Designing a minibinder against a DUF3788 family protein

Target sequence: MAISAFDDRSKQPTEEYLKATLGSAYALWTDLQNQIALTYSASPEWGYASKKSGWGMRMRAEKGKRVVLYMTPCKDYFIASFALGEKAVEALHESDLPASVLEIIDSAQKYVEGRAVRLEVRSAADVSSVVKIAAAKMAN

Starting binder sequence: MIKITEQVFKTKKITIRIFTIEIDDYFIHLIYKTEKGDKAMLSFYKGNELLFSKEITIKELKKLI

Here is the predicted structure of the unmutated complex.
Amino acid sequence: MAISAFDDRSKQPTEEYLKATLGSAYALWTDLQNQIALTYSASPEWGYASKKSGWGMRMRAEKGKRVVLYMTPCKDYFIASFALGEKAVEALHESDLPASVLEIIDSAQKYVEGRAVRLEVRSAADVSSVVKIAAAKMAN
Amino acid sequence: MIKITEQVFKTKKITIRIFTIEIDDYFIHLIYKTEKGDKAMLSFYKGNELLFSKEITIKELKKLI
């Protein structure tokens, strides 16, 4: 089973199927997408990464063409993913993020492009955490 | 319970501000850039139900305070 609920490479998700799959998380997804798009002049780009990962949405800022985050739709929730540099991580430790979120960030695997942070989004508080992580990334 | 926070993240070109208000199971957040635009996104939740989300200008926001 792919991480994404959308695992057919030949079928990019439609908005109708996305809404049905995310259920109550659809409002969280659209709110987050709209906030990222407005704040960073970011554009959504669907992509199929692999059979293991499936379809996900990349939010790419117009300026610098930086990827703000990836959003992977699942059944009744989604995953927000970031590649975080160490300056962004340092800034987040000075923020009011929940300790559980900071622990996820601290334990994330380090790669050349940064820490691979993945956060499940199921609540308004989760959206707020993701917004703060995105801000720390984009400020650093 | 009432929790109010402001988080500020700066770049060379922009300052990003996130204002969050949590009162019981209501959750409100506002994110904006003061150096690049006059718009903010206001989101208002009860629990995990988005009651509304709206672009608001800084000019409109100033009229409320």
């Amino acid at each position: 089973m792919a991480i994404s609920a959308f695992d057919d490479r030949s079928k990019q998700p439609t908005e109708e199927y996305l809404k049905a799959t995310l259920g109550s998380a659809y409002a969280l997804w659209t709110d987050l997408q709209n906030q990222i798009a407005l704040t960073y002049s970011a554009s959504p780009e669907w992509g199929y990464a692999s059979k293991k990962s499936g379809w996900g949405m990349r939010m790419r800022a117009e300026k610098g063409k930086r990827v703000v985050l990836y959003m992977t739709p699942c059944k009744d929730y989604f995953i927000a993913s970031f590649a975080l540099g160490e300056k962004a991580v340092e800034a987040l430790h000075e923020s009011d993020l929940p300790a559980s979120v900071l622990e996820i960030i601290d334990s994330a695997q380090k790669y050349v492009e940064g820490r691979a942070v993945r956060l499940e989004v199921r609540s308004a508080a989760d959206v707020s955490s993701v917004v703060k992580i995105a801000a720390a990334k984009m400020a650093n | 319970m009432i929790k109010i926070t402001e988080q500020v993240f700066k770049t060379k070109k922009i300052t990003i501000r996130i204002f969050t208000i949590e009162i019981d199971d209501y959750f409100i957040h506002l994110i904006y850039k003061t150096e690049k635009g006059d718009k903010a996104m206001l989101s208002f939740y009860k629990g995990n139900e988005l009651l509304f989300s709206k672009e608001i200008t800084i000019k409109e926001l100033k009229k409320l305070i």

All structures and outcomes here are computed predictions, and none has been checked by experiment.

Q: Lys10, on the binder's first strand, has no steady contact with the target. What does glutamine in place of Lys10 do?

A: The variant ranks about the same, so the starting sequence remains the working design. Glutamine finds no lasting partner either, which suggests that the positive charge here matters little.

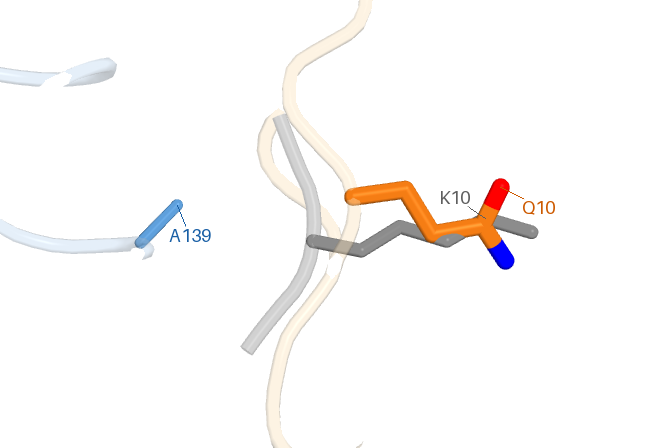
Glutamine (orange) in place of the binder's Lys10 (gray), with target Ala139 in blue. These views use one predicted model apiece and draw its polar contacts as dashes; the description keeps to bonds found in a majority of the models.

Q: The binder's loop residue Asn48 rests against target Ser123 and hydrogen-bonds to the backbone of target Ala124. How does tyrosine in place of Asn48 fare?

A: It ranks far worse and is dropped. The variant cannot be placed on the target with confidence, so its contacts are unknown. A bulky ring probably cannot reproduce the short amide's bond to the backbone.

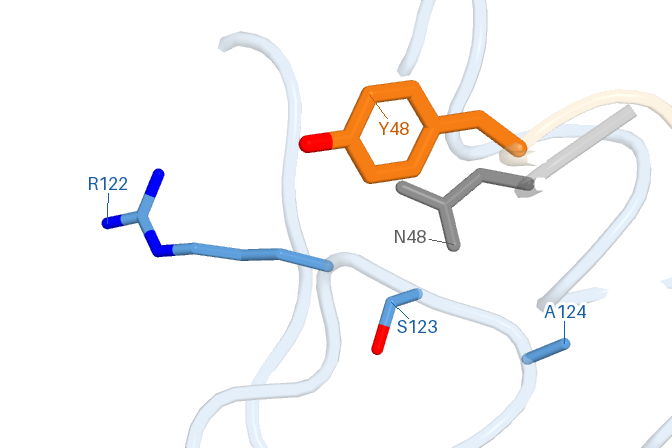
Tyrosine in place of the binder's Asn48, with target Arg122, Ser123 and Ala124.

Q: On the binder's fourth strand, Tyr45 lies against target Leu28, Asp31 and Ala124 and hydrogen-bonds to that aspartate. What about arginine in place of Tyr45?

A: The predicted effect is strongly negative, and tyrosine stays. No reliable bound arrangement emerges. Arginine could in principle pair with the aspartate, but it is likely a poor replacement for a ring that also covers nonpolar side chains.

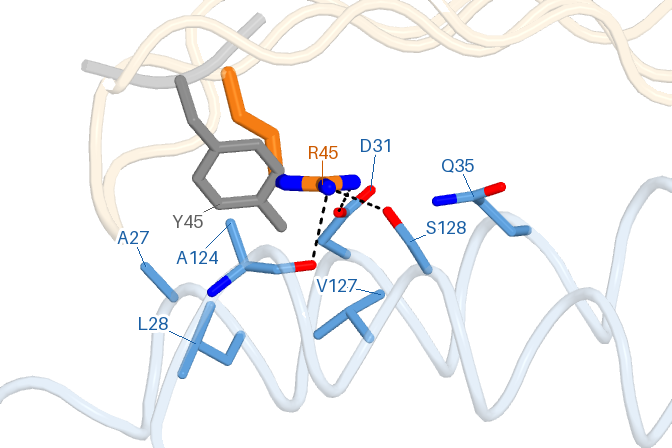
Arginine in place of the binder's Tyr45, with target residues including Leu28, Asp31 and Ala124.

Q: Ile18, on the binder's second strand, touches target Val131 and Lys132. What happens with arginine in place of Ile18?

A: This variant ranks far lower and is set aside. How it would sit on the target is uncertain. Plausibly, the substitution gives up hydrophobic contact with the valine while bringing a positive charge close to the lysine.

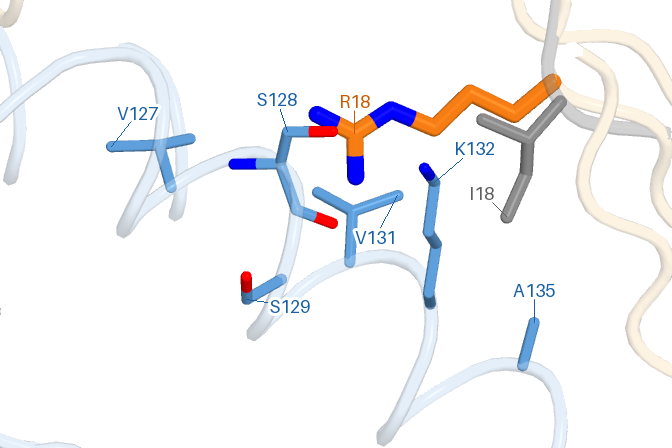
Arginine in place of the binder's Ile18, overlaid on the earlier design's pose, with target residues including Val131 and Lys132.

Q: Back in the binder's loop, what comes of phenylalanine in place of Asn48, the residue that meets target Ser123 and Ala124?

A: Binding is predicted to weaken greatly, so asparagine is retained. As with tyrosine, there is no trustworthy model of the complex. Tyrosine's hydroxyl therefore seems not to be the cause, since both rings add bulk and remove the hydrogen-bonding amide.

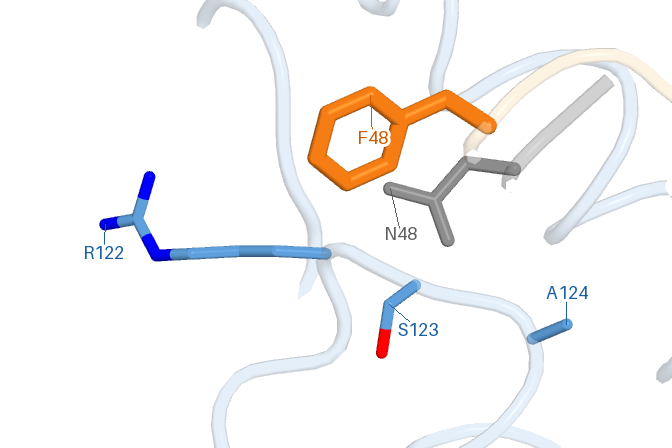
Phenylalanine in place of the binder's Asn48, with target Arg122, Ser123 and Ala124.

Q: Glu55, on the binder's fifth strand, leans on target Leu38. What follows from reversing its charge, with lysine in place of Glu55?

A: The ranking is essentially unchanged, and glutamate stays. Lysine touches the same leucine, while binder Ile31 loses contact with target Thr39. The leucine probably meets the hydrocarbon part of either side chain, making the charge at the tip unimportant.

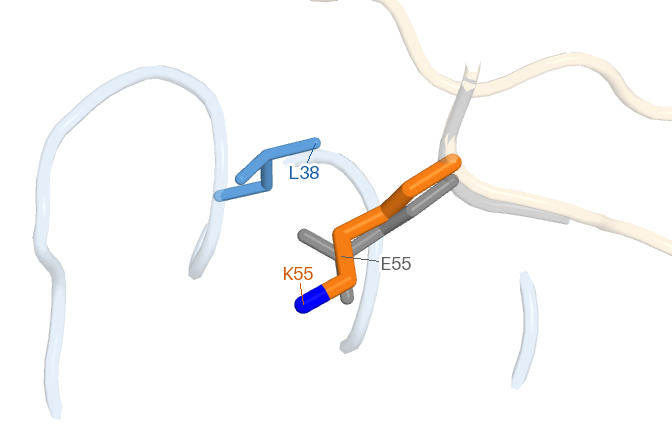
Lysine in place of the binder's Glu55, with target Leu38.

Q: Phe27, on the binder's third strand, covers target Ala124, Ala125 and Ser128. How does leucine in place of Phe27 compare?

A: It ranks roughly level with the working design and is not adopted. Leucine reaches only target Ala124, so the ring's wider coverage appears to add little.

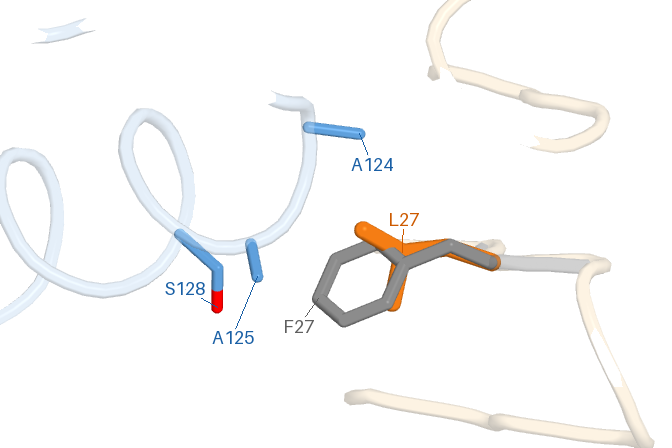
Leucine in place of the binder's Phe27, with target Ala124, Ala125 and Ser128.

Q: Thr5, on the binder's first strand, forms a hydrogen bond with target Asp96. What is the effect of tryptophan in place of Thr5?

A: The predicted effect is negative, and threonine is kept. Tryptophan lies against the aspartate without the hydrogen bond. A large, mostly nonpolar ring likely suits this charged loop residue less well than a small hydroxyl does.

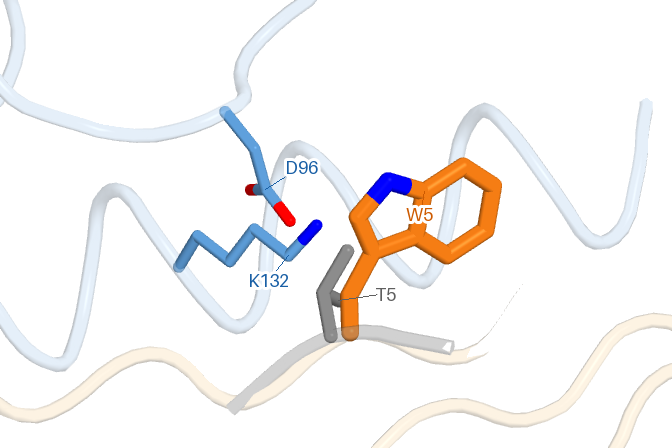
Tryptophan in place of the binder's Thr5, with target Asp96 and Lys132.

Q: What does tyrosine in place of Lys10 do, given that this binder lysine has no consistent partner on the target?

A: It makes no appreciable difference to the ranking, and the working design stands. The ring only grazes target Ala139, apparently too lightly to matter.

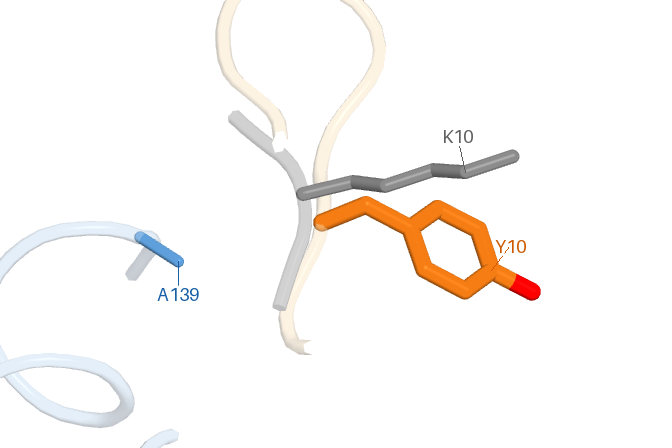
Tyrosine in place of the binder's Lys10, with target Ala139.

Q: Next door, the binder's Phe9 sits among target Ala91, Leu92, Ser95, Ala135 and Ala136. How does valine in place of Phe9 turn out?

A: The variant ranks worse and is discarded. Valine touches only target Ala135 and Ala139. Binder Gln7 also loses its hold on target Ser95 and Asp96, and binder Leu50 leaves target Asp31, although binder Ile16 gains target Thr39. Valine seems too short to bridge the two target helices as the ring does.

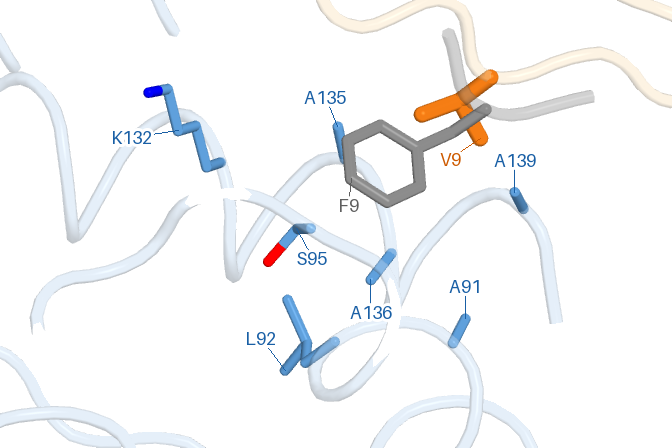
Valine in place of the binder's Phe9, with target residues including Ala91, Leu92, Ala135 and Ala139.

Q: Threonine generally suits strands. What happens with threonine in place of Lys10, a binder residue without a steady target contact?

A: The predicted effect is neutral, so lysine remains. Threonine makes no lasting contact itself, though binder Thr11 now touches target Asn140. With glutamine, tyrosine and threonine all ranking like lysine, this position looks tolerant.

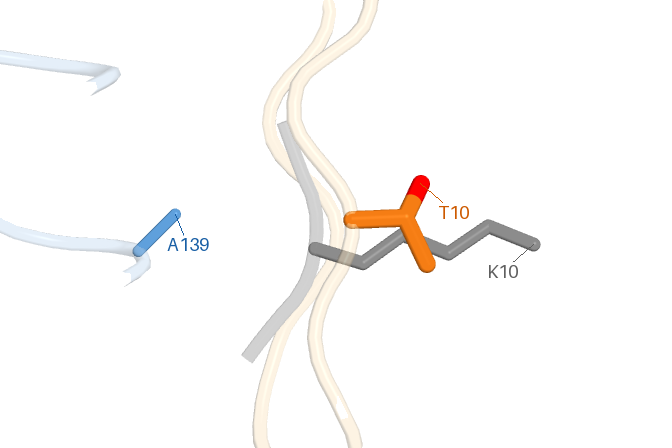
Threonine in place of the binder's Lys10, with target Ala139.

Q: His29, on the binder's third strand, hydrogen-bonds to target Gln35. What does methionine in place of His29 do?

A: It ranks better, and this variant becomes the working design. Methionine gives up the hydrogen bond and settles against target Ser128 and Val131. A flexible, nonpolar side chain probably gains more from covering this partly hydrophobic helix surface than histidine did from its polar bond.

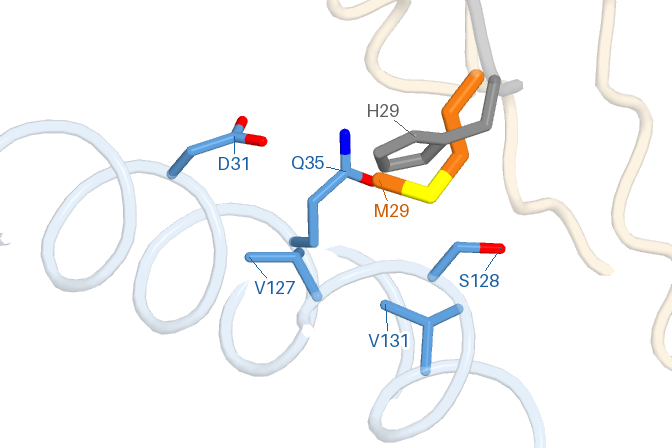
Methionine in place of the binder's His29, with target residues including Gln35, Ser128 and Val131.

Q: Ile14, on the binder's second strand, contacts target Ala139. How does proline in place of Ile14 fare?

A: The variant ranks lower than the working design and is not kept. Proline has no steady target contact, and binder Ile16 loses touch with target Met138 and Ala139. Because proline restricts the backbone and lacks an amide hydrogen, it may distort the strand and displace nearby residues.

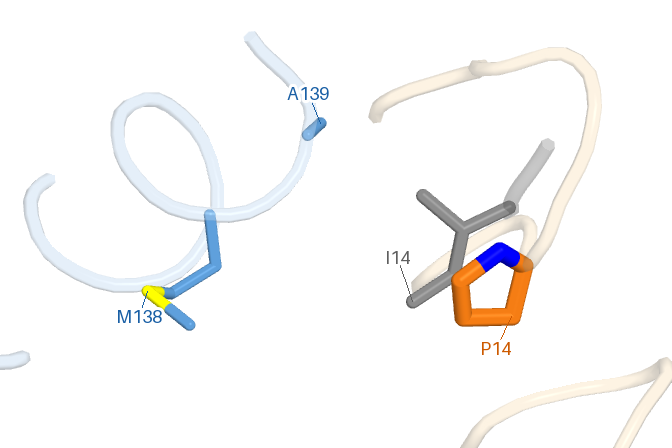
Proline in place of the binder's Ile14, with target Met138 and Ala139.

Q: From the binder's fourth strand, Ser43 hydrogen-bonds to target Asp31 and Gln35. What about asparagine in place of Ser43?

A: This substitution is predicted to weaken binding, so serine stays. Asparagine touches and bonds to target Gln35, and binder Met41 gains contact with target Asn34, but the bond to the aspartate disappears. That loss, or the longer side chain's need for room, may explain the result.

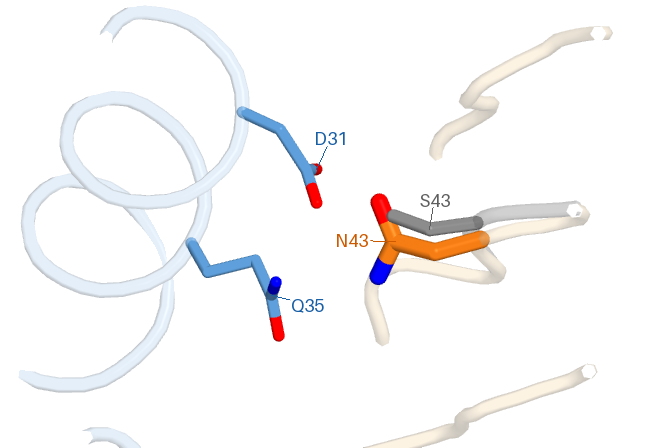
Asparagine in place of the binder's Ser43, with target Asp31 and Gln35.

Q: On the same strand, binder Met41 lies against target Gln35 and Leu38, and its backbone hydrogen-bonds to that glutamine. What comes of phenylalanine in place of Met41?

A: The predicted effect is positive, and Phe41 joins Met29 in the working design. The ring spans target Asn34, Gln35 and Leu38. Binder Lys36 gains a hydrogen bond to the backbone of target Leu38, and binder Leu50 reaches target Ala27. Binder positions 41 and 43 no longer bond to target Gln35, and binder Ile31 leaves target Val131. Broad, rigid coverage of the helix likely outweighs those losses.

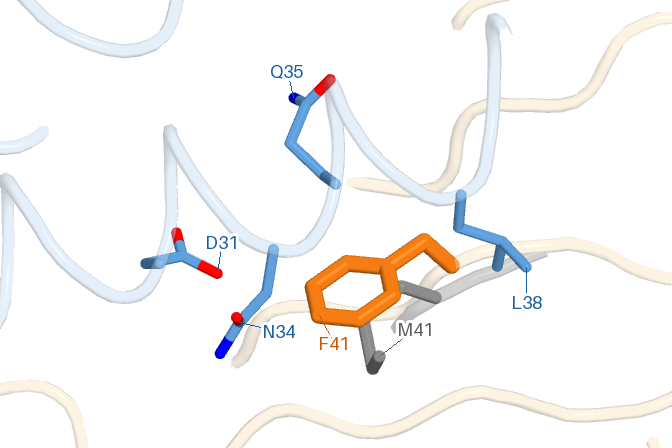
Phenylalanine in place of the binder's Met41, with target Asp31, Asn34, Gln35 and Leu38.

Q: The binder's Asn48 still touches target Ser123 and bonds to the backbone of target Ala124. How does methionine in place of Asn48 compare?

A: It ranks worse, leaving the working design as it is. Methionine contacts target Ser24 instead. Binder Thr5 and Phe27 gain contacts with target Asp96 and Ala125, respectively, while binder Ile16 and Leu50 lose target Ala139 and Ala27. Like both aromatic replacements, methionine lacks the amide, which points to the backbone hydrogen bond as the likely value of asparagine.

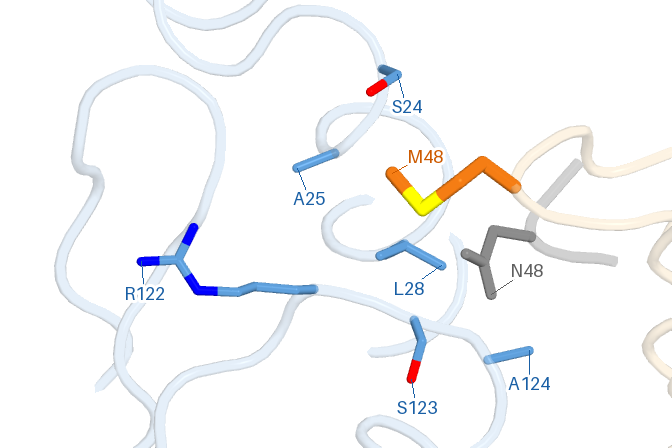
Methionine in place of the binder's Asn48, with target residues including Ser24, Ser123 and Ala124.

Q: Leu50, on the binder's fifth strand, rests on target Ala27 and Asp31. What is the effect of tyrosine in place of Leu50?

A: The variant ranks higher and is carried forward as the working design. Tyrosine touches the same residues. Binder Met29 shifts from target Val131 to Val127, and at target Leu38, binder Lys39 gains a contact while binder Lys36 loses its hydrogen bond. The contacts do not clearly explain the gain, though a ring with a polar tip may suit a surface shared by alanine and aspartate.

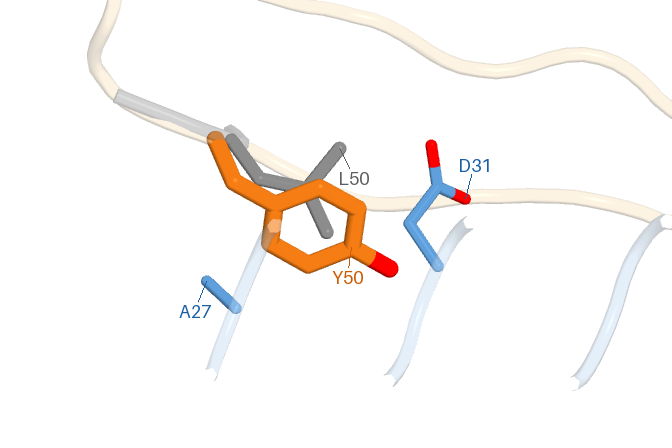
Tyrosine in place of the binder's Leu50, with target Ala27 and Asp31.

Q: The binder's Phe41 covers target Asn34, Gln35 and Leu38. What happens with valine in place of Phe41?

A: The variant ranks far worse, so phenylalanine stays. Valine keeps target Gln35 and Leu38 but misses Asn34. Binder Phe27 and Lys39 lose target Ala124 and Leu38, respectively, and binder Met29 moves from target Val127 back to Val131. Binder Ser43 regains its bond to target Gln35, evidently without making up the difference. Together with the methionine comparison, this suggests that position 41 benefits from a large, flat side chain.

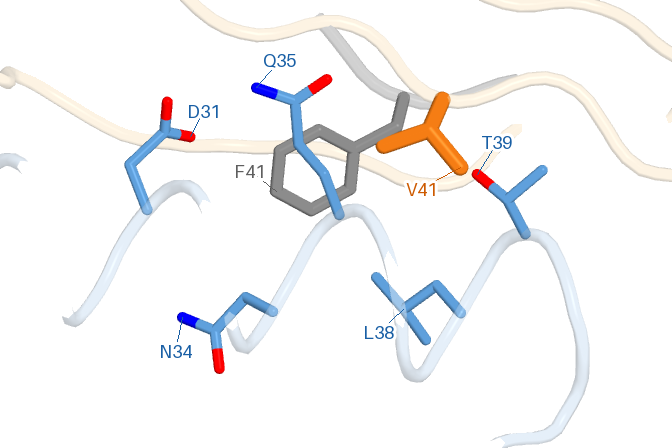
Valine in place of the binder's Phe41, with target residues including Asn34, Gln35 and Leu38.

The best design overall has methionine in place of His29, phenylalanine in place of Met41 and tyrosine in place of Leu50. It ranks far better than the start, and its interface is predicted with confidence.

Final binder sequence: MIKITEQVFKTKKITIRIFTIEIDDYFIMLIYKTEKGDKAFLSFYKGNEYLFSKEITIKELKKLI

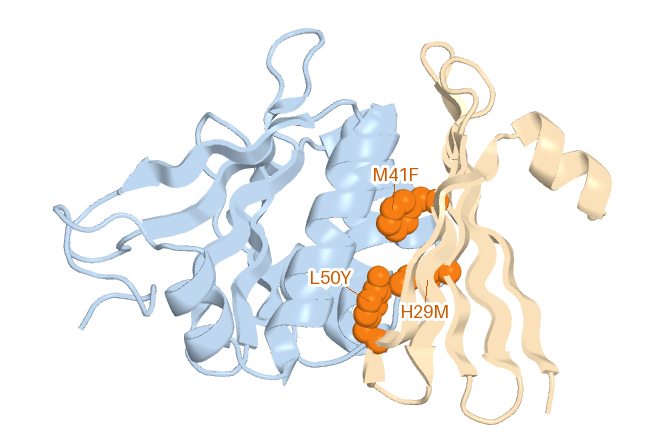
The whole final complex, with the target in pale blue, the binder in pale orange and the side chains that differ from the start as orange spheres.

Q: What does this target want from a binder?

A: The predictions favor strands that lay aromatic and other nonpolar side chains across the target's helices. On the binder, that means large rings at Phe9, between target Leu92 and Ala135, at Phe41, over target Asn34, Gln35 and Leu38, and at Tyr45 and Tyr50, around target Asp31. Binder Ile18 and Met29 supply nonpolar contact along the target helix from Val127 to Lys132.

Small polar residues are favored where they make particular hydrogen bonds: binder Thr5 to target Asp96, binder Ser43 to target Asp31, and binder Asn48 to the backbone of target Ala124. Binder positions 10, 27 and 55 tolerate the substitutions tried without gaining from them. The predictions argue against shrinking the binder's Phe9 or Phe41 to valine, putting arginine at its positions 18 or 45, introducing proline at position 14, or replacing its small hydrogen-bonding residues with bulkier ones.